# Mutating an antibody Fv against ribosomal protein bS16

The starting design was an antibody Fv modelled against bS16, a small ribosomal subunit protein from Bacteroidota. Every structure and binding effect described here was computed rather than measured.

Target: MAVKIRLQRHGSKKRPFYFIVVADARAPRDGKFIQKIGTYNPLGQPTAVQLDRQKALDWLQKGAQPTDTVRKILSYKGVLYLKHLLRGVSLGLFDEATAMSKFQKWHEEHEGSIRKKQEEAARARRPRKPMAPRRTEQKEEGN

Starting design: VH: QVQLQQSGAELVRPGTSVKVSCKASGYDFTGHSNEWIKQRPGQGLEWIGVIYIDNGNINYNEKFRVKATLTADKSSSTAYMQLSSLTSDDSAVYFCARRSTKYWGQGTLVTVSA VL: DIVMTQAAPSVPVTPGESVSISCRSSKSLVNLFGLIMLFWFLQRPGQSPQVLIYRASNRHSGVPDRFSGSGSGTAFTLRISRVEAEDVGVYYCMQNVGSTGTFGSGTRLEIK

The predicted pose of the binder on its target:
């Protein structure tokens, strides 16, 4: 239990933004970390996740333990499926090229599903009172 | 033991088609992918394409997209490559291989001659 | 499309010496599993190609330890120490990251 993958809060008080980080389990939640592997913006429309799948997979293979929220993010971005496929390759169930083809099919279907949901949400969206400019900051501009 | 056994040499006329076979044994054919490589006399290696046996998906080198057609028969564990509208430029040795491995077929010589 | 470049069409070597053969790719050859999908082949005169090195640095079974591969990203090297007469032939690099494959143009090893 030496290394965790967890969210580190950033952004402003009214517009939180998270780094997805690999850190020593004993480190303070918002303190030093070993590596940033992505970002998570829960207030994005749509909710935005940027993740280096290769780095995430590598840390999982080294035994890094994701928090429950990060595990959901890893599932959403297909990293847990990649891990499953890599195990299949190591067990000789299929070759690496076939594993990559399976992931590509999942990814195409997953992207199609996300786009359909975004279109439905945009169509159902109702106007709201405008927020004050600049002090409310656009969600995707926090680093 | 893993083995890829290719069909024999072909002597064919321009404008015709030829189909080369690649019989797999010693492994689970459907769990792997199969690729084809061209080598003209005295020339380098050219990658033609790959077929993913489990779902039948194919990726071609664009140069060969019209020239070559890849298929596979799961029940006989055999991959095929058909070359159409043959010309003298198609005269070459054609190899099948299990992608990313040492397992190559012995090659099939195709000679296109008037 | 990934272009594979072997800049030297031939490399002369005196038996017993060492030689390096270079290969460059136009894009990274690292796949989503973190594997470097670069391969080295030797084709001896009159023979089918044989794999020497898989995934950039791993010797295939039966390949002498005087063959070694190195490199990452887009630049790769095959090194042959103590070259022997049976090492004569054409050396190809090849990538198969993603959906397609590409061979380099080959580098002929010549004993002089």
């Amino acid at each position: 239990m030496a290394v965790k993958i967890r969210l580190q809060r950033h952004g402003s008080k009214k517009r939180p933004f998270y780094f997805i980080v690999v850190a020593d389990a004993r480190a303070p939640r918002d303190g030093k970390f070993i590596q940033k592997i992505g970002t998570y913006n829960p207030l994005g429309q749509p909710t935005a996740v940027q993740l280096d799948r290769q780095k995430a997979l590598d840390w999982l293979q080294k035994g890094a333990q994701p928090t429950d929220t990060v595990r959901k993010i890893l599932s959403y971005k297909g990293v847990l499926y990649l891990k499953h496929l890599l195990r299949g390759v190591s067990l000789g169930l299929f070759d690496e090229a076939t594993a990559m083809s399976k992931f590509q099919k999942w990814h195409e279907e997953h992207e199609g599903s996300i786009r359909k949901k975004q279109e439905e949400a945009a169509r159902a969206r109702r106007p709201r009172k405008p927020m004050a400019p600049r002090r409310t900051e656009q969600k995707e501009e926090g680093n | 033991q893993v083995q890829l056994q290719q069909s024999g040499a072909e002597l064919v006329r321009p404008g015709t088609s030829v189909k080369v076979s690649c019989k797999a044994s010693g492994y689970d054919f459907t769990g792997h992918s199969n690729e084809w490589i061209k080598q003209r006399p005295g020339q380098g290696l050219e990658w033609i394409g790959v077929i993913y046996i489990d779902n039948g998906n194919i990726n071609y080198n664009e140069k060969f997209r019209v020239k070559a057609t890849l298929t596979a028969d799961k029940s006989s564990s055999t991959a095929y490559m058909q070359l159409s509208s043959l010309t003298s430029d198609d005269s070459a040795v054609y190899f099948c291989a299990r992608r990313s491995t040492k397992y190559w077929g012995q090659g099939t010589l195709v000679t296109v001659s008037a | 499309d990934i272009v594979m470049t072997q800049a030297a069409p031939s490399v002369p070597v005196t038996p017993g010496e060492s030689v390096s053969i270079s290969c460059r790719s136009s894009k990274s050859l690292v796949n989503l599993f973190g594997l470097i999908m670069l391969f080295w082949f030797l084709q001896r005169p009159g023979q089918s190609p044989q794999v020497l090195i898989y995934r950039a640095s791993n010797r295939h079974s039966g390949v002498p330890d005087r063959f070694s591969g190195s490199g990452s990203g887009t630049a790769f090297t095959l090194r042959i120490s103590r070259v022997e007469a049976e090492d004569v032939g054409v050396y190809y690099c090849m990538q198969n990251v993603g959906s397609t494959g590409t061979f380099g143009s080959g580098t002929r090893l010549e004993i002089k």

HC and LC mark the antibody's heavy and light chains, each numbered sequentially. Residues without a chain label belong to the target.

The Fv sat on a helical patch and its connecting loop. HC Gly31 and HC Ser33 hydrogen-bonded to Asp95 in the loop, HC Tyr52 lay against the following helix, and HC Asp54 formed a salt bridge with Lys102. LC Leu32 and LC Phe33 covered a hydrophobic surface around Leu82 and Met100. Each mutant was made from the best design so far and compared with it.

## HC S33N + HC Y52E

HC Ser33 hydrogen-bonded to Asp95 through both backbone and side chain, while HC Tyr52 rested on Ala97, Thr98 and Ser101. The mutant was predicted to associate far less readily than the starting design. It had no reliable pose. Disturbed hydrogen bonding or a partly buried charge could have been responsible.

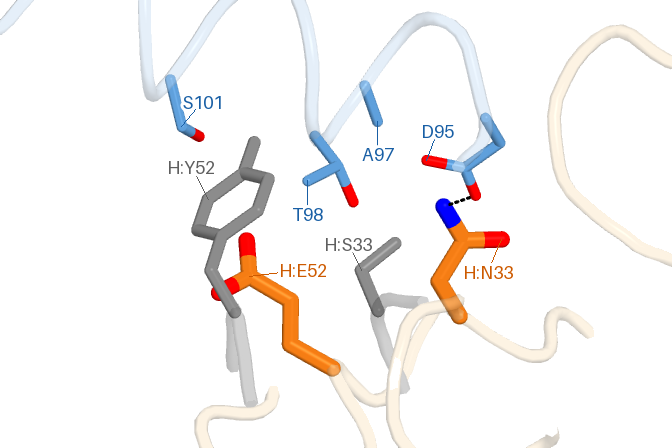
HC S33N + HC Y52E, with old side chains gray, new ones orange, and target Asp95, Ala97, Thr98 and Ser101 blue. Only one of the repeated predictions is pictured each time, with dashes for its possible hydrogen bonds; the discussion ignores those that don't recur across predictions.

## HC Y52F

This mutation removed only the hydroxyl from the ring lying on Ala97, Thr98 and Ser101. It rendered the Fv a far weaker predicted binder, with an uncertain placement. The tyrosine had shown no hydrogen bond to the target, so its contacts did not explain the loss.

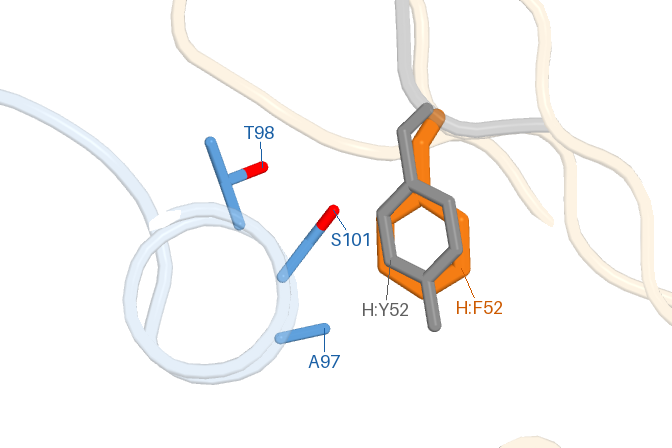
HC Y52F beside target Ala97, Thr98 and Ser101.

## LC L32Y

LC Leu32, in CDR-L1, touched Leu82, Met100 and Phe103. With tyrosine there, predicted binding deteriorated sharply. No convincing pose emerged, and the larger, more polar side chain may have fitted this greasy surface poorly.

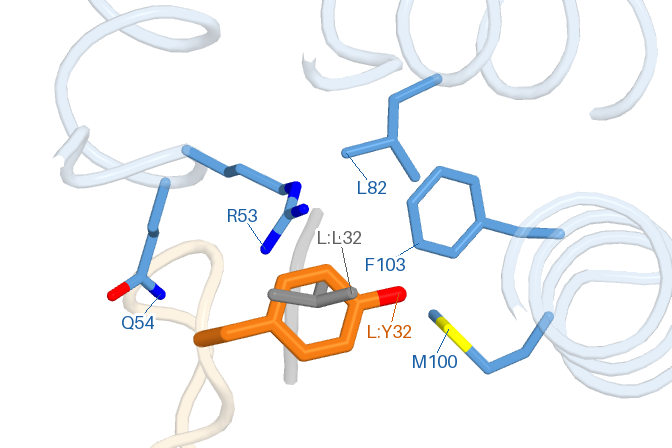
LC L32Y, overlaid on the earlier pose, near target Leu82, Met100 and Phe103.

## HC D28W

HC Asp28, in CDR-H1, only grazed Leu93. Predicted affinity fell steeply, and the starting design remained the best so far. The mutant could not be placed reliably, and so slight an original contact offered little explanation.

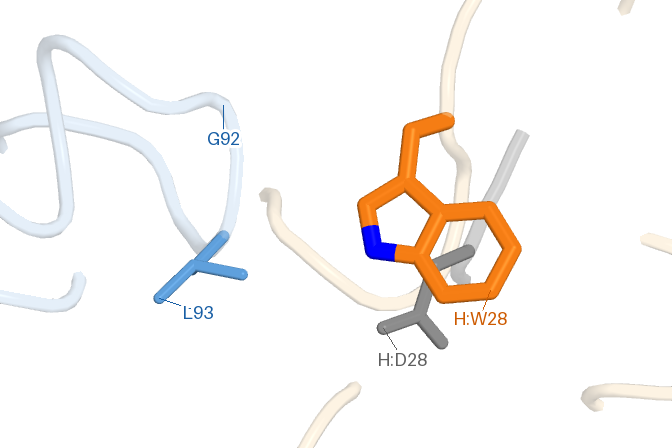
HC D28W beside target Gly92 and Leu93.

## HC T101V + HC K102R

Neither of these CDR-H3 residues made lasting contact with the target. The outcome was a predicted gain in binding, and both mutations were carried forward. The new side chains also lacked steady contacts, but neighbouring HC Ser100 gained a hydrogen bond to Glu96. One or both mutations may have acted indirectly by adjusting the loop.

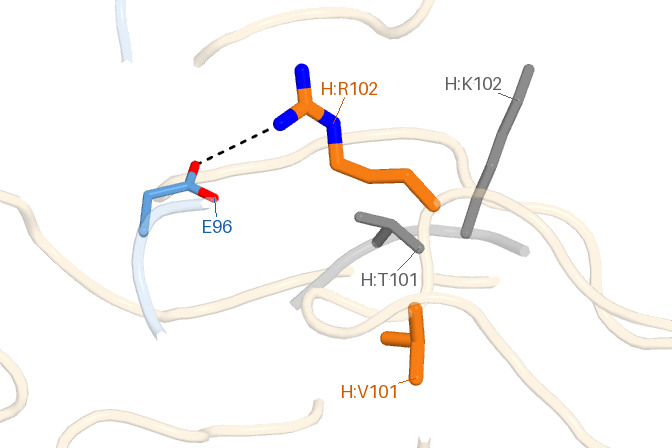
HC T101V + HC K102R, shown with target Glu96.

## LC F33M + LC M37R

LC Phe33 nestled among Leu82, Leu85, Leu86, Ala99 and Met100, and LC Met37 touched Glu96. Binding was expected to decrease greatly relative to the best design so far. Arginine could in principle have paired with Glu96, but no trustworthy pose supported that. Losing the ring or crowding in a charge may have been costly.

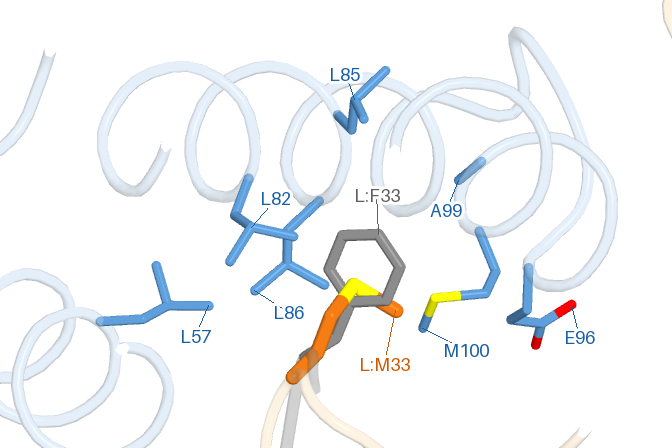
LC F33M, overlaid on the earlier pose, among target Leu82, Leu85, Leu86 and Met100.

## HC S100Q + LC N31R + LC R55Y

HC Ser100 hydrogen-bonded to Glu96, LC Arg55 formed a salt bridge with it, and LC Asn31 touched Met100. This mutant was predicted to associate much less readily than the best design so far. Its pose was unresolved. Replacing two polar partners of Glu96 was a plausible cause, though the bulky new arginine could also have contributed.

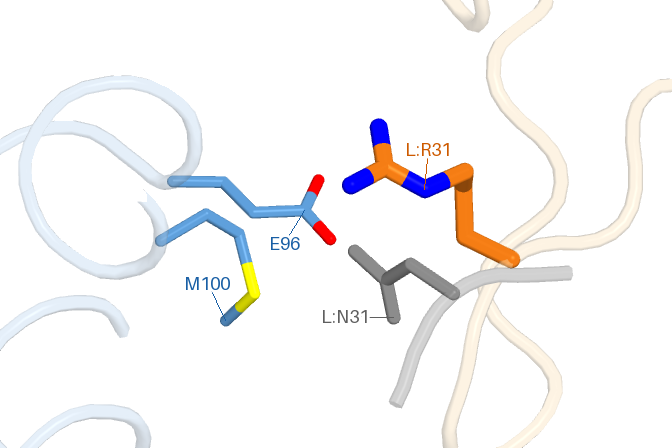
LC N31R beside target Glu96 and Met100.

## LC F33V

Here LC Phe33 alone changed, within its cluster of leucines, Ala99 and Met100. Valine rendered the Fv far less potent in modelled binding and left no dependable pose. It is hydrophobic, but was probably too short to span the surface that the ring had covered.

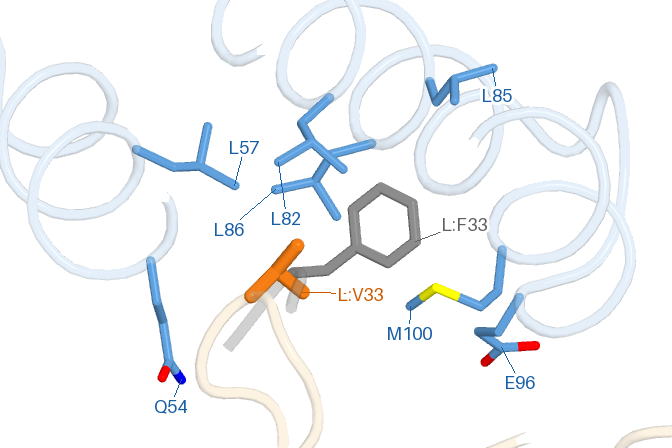
LC F33V, overlaid on the earlier pose, among target Leu82, Leu85, Leu86 and Met100.

## HC R99G

HC Arg99, in CDR-H3, leaned on Ala97 without forming a salt bridge to the target. Predicted binding improved, and the mutation was kept. Glycine merely brushed Asp95, while the HC Ser33 backbone gained a hydrogen bond to Thr98. Removing a long side chain may have let CDR-H1 settle closer.

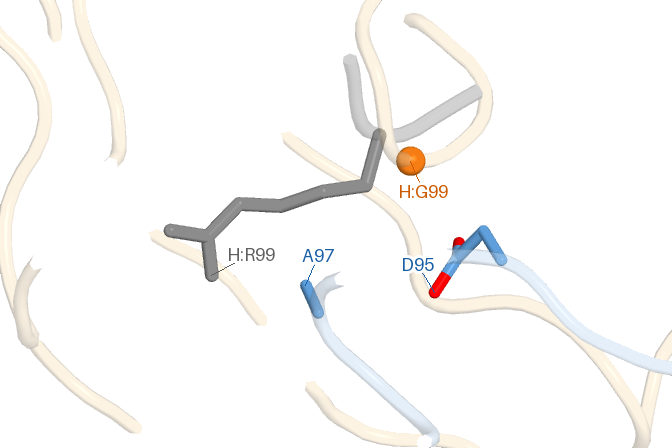
HC R99G beside target Asp95 and Ala97.

## LC S99L

LC Ser99, in CDR-L3, had no persistent target contact. Predicted affinity stayed about level, and the mutation was not kept. Leucine just reached Gln104, probably burying too little surface to matter.

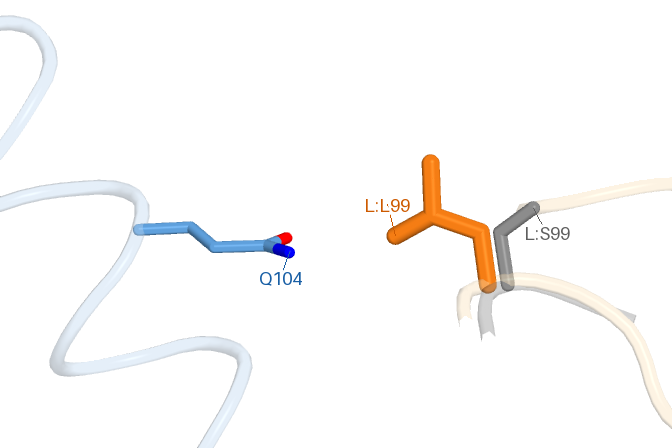
LC S99L beside target Gln104.

## HC G31Y + HC Y52W + HC G99V

HC Gly31 shared a backbone hydrogen bond with Asp95, HC Tyr52 covered Ala97, Thr98 and Ser101, and HC Gly99 skimmed Asp95. The outcome was a large loss of predicted binding, with no credible pose. All three replacements added bulk, so crowding was a likely cause, though none could be singled out.

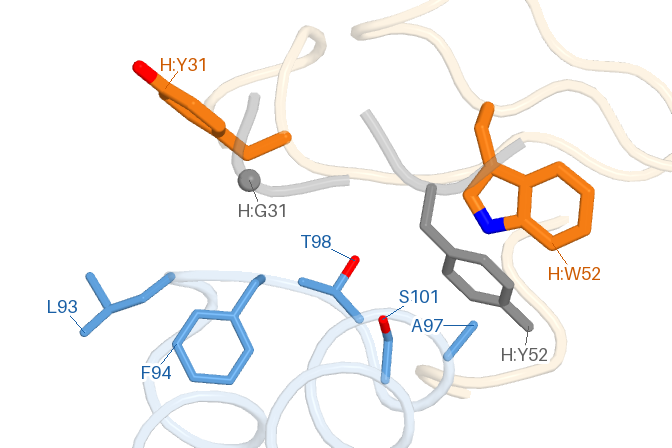
HC G31Y + HC Y52W near target Leu93, Phe94, Ala97, Thr98 and Ser101.

## HC Y52V + LC L35H + LC S99N

HC Tyr52 still lay on Ala97, Thr98 and Ser101, LC Leu35 touched Leu86, and LC Ser99 had no steady partner. Binding was expected to increase, and all three mutations were carried forward.

HC Val52 kept contact with Thr98 and Ser101. LC His35 hydrogen-bonded to Glu96, and LC Asn99 to the Ala97 backbone. Further hydrogen bonds appeared from HC Asn57 to Ser101 and from LC Asn31 to Glu96. Those from HC Ser33 to Thr98 and HC Ser100 to Glu96 disappeared, as did a contact between HC His32 and Phe94. The new polar network probably outweighed these losses, but the credit belonged to the combination.

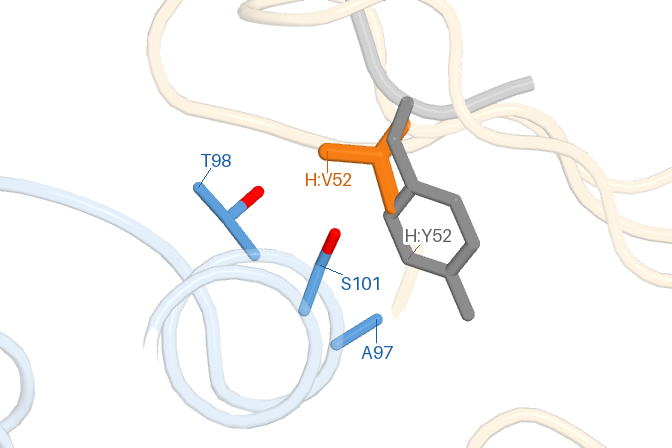
HC Y52V beside target Ala97, Thr98 and Ser101.

## HC V52T + LC F33Y

HC Val52 touched Thr98 and Ser101, and LC Phe33 now reached Val89 and Glu96 as well as its original cluster. The mutant was predicted to associate far less readily than the best design so far.

Threonine kept valine's contacts. Tyrosine reached Leu57 and hydrogen-bonded to the Leu82 and Leu86 backbones, but gave up Leu85, Val89 and Ala99, while LC Asn31 lost Met100. The new hydrogen bonds may not have repaid the disturbed packing.

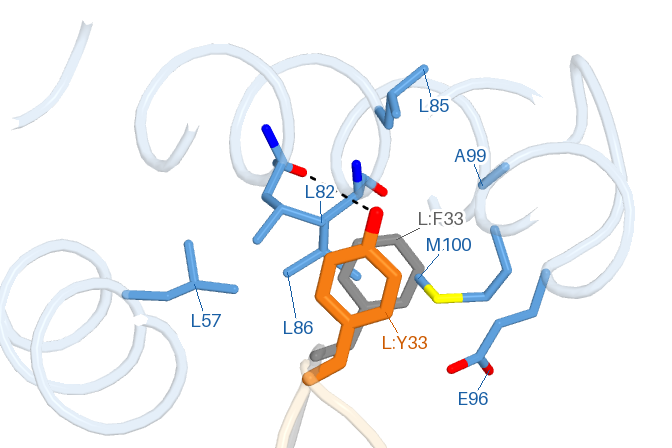
LC F33Y among target Leu57, Leu82, Leu85, Leu86 and Met100.

## LC F33Y + LC N99Y

LC Phe33 occupied the hydrophobic cluster, and LC Asn99 bonded to the Ala97 backbone. The two tyrosines rendered predicted binding far weaker.

LC Tyr33 lost Leu85, Val89 and Glu96. LC Tyr99 touched Ala97 and Met100 without the hydrogen bond, and LC Asn31 lost both Glu96 and Met100. Two poor results sharing LC F33Y suggested that the cluster tolerated a hydroxyl badly, although that mutation was never tested alone.

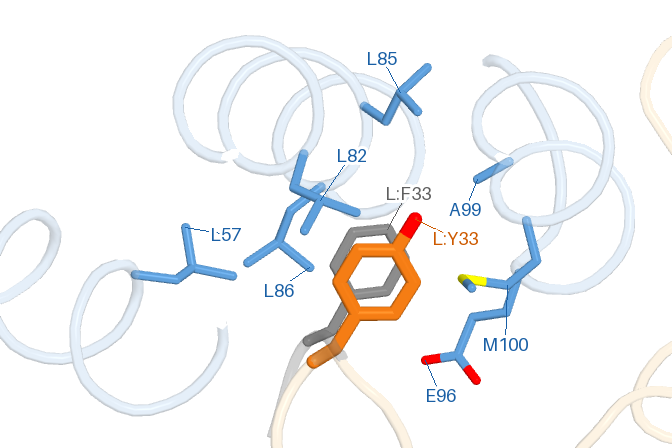
LC F33Y shown with target Leu82, Leu86, Ala99 and Met100.

## HC V52Q + LC L32M

HC Val52 sat against Thr98 and Ser101, and LC Leu32 against Leu82, Met100 and Phe103. Predicted binding deteriorated, and the pair was dropped.

Glutamine hydrogen-bonded to Ser101 and the Ala97 backbone, methionine added Arg53 to leucine's contacts, and HC His32 regained Phe94. However, HC Asn55 and HC Asn57 lost their bonds to Ser101, and LC Asn99 its bond to Ala97. Glutamine seemed to compete for partners that were already satisfied.

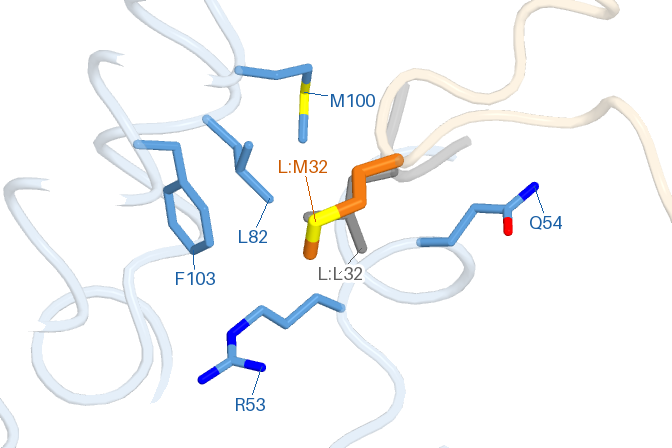
LC L32M near target Arg53, Leu82, Met100 and Phe103.

## The final design

The best design overall carried HC Y52V + R99G + T101V + K102R and LC L35H + S99N. It was predicted to bind far better than the start, with a confidently modelled interface.

Final design: VH: QVQLQQSGAELVRPGTSVKVSCKASGYDFTGHSNEWIKQRPGQGLEWIGVIVIDNGNINYNEKFRVKATLTADKSSSTAYMQLSSLTSDDSAVYFCARGSVRYWGQGTLVTVSA VL: DIVMTQAAPSVPVTPGESVSISCRSSKSLVNLFGHIMLFWFLQRPGQSPQVLIYRASNRHSGVPDRFSGSGSGTAFTLRISRVEAEDVGVYYCMQNVGNTGTFGSGTRLEIK

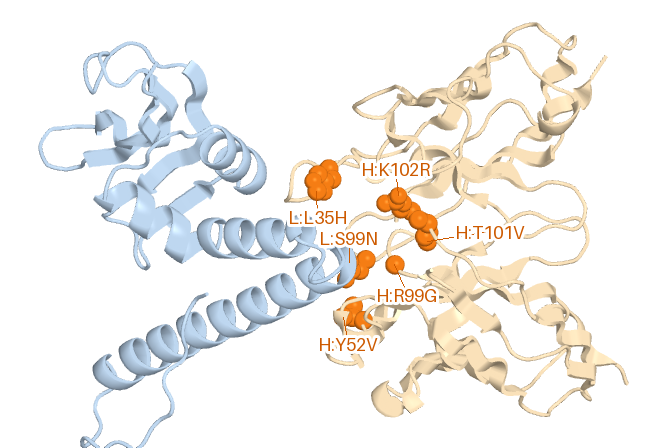
The final complex, with the target pale blue, the Fv pale orange and mutated side chains as orange spheres.

## What the predictions favored

On the hydrophobic patch around Leu82 and Met100, the predictions favored leucine at LC 32 and phenylalanine at LC 33. Every mutant that altered either fared worse.

From Asp95 to Lys102, they favored mostly polar partners. HC Gly31 and HC Ser33 held Asp95, while LC Asn31, LC His35 and LC Arg55 surrounded Glu96. LC Asn99 met the Ala97 backbone, HC Asn55 and HC Asn57 met Ser101, and HC Asp54 paired with Lys102. Glycine suited HC 99, and compact valine suited HC 52 alongside its accompanying LC mutations.

The predictions argued against shrinking LC Phe33, putting tyrosine into the hydrophobic patch, enlarging several HC residues near Asp95 and Thr98 together, and adding hydrogen bonds that displaced existing ones.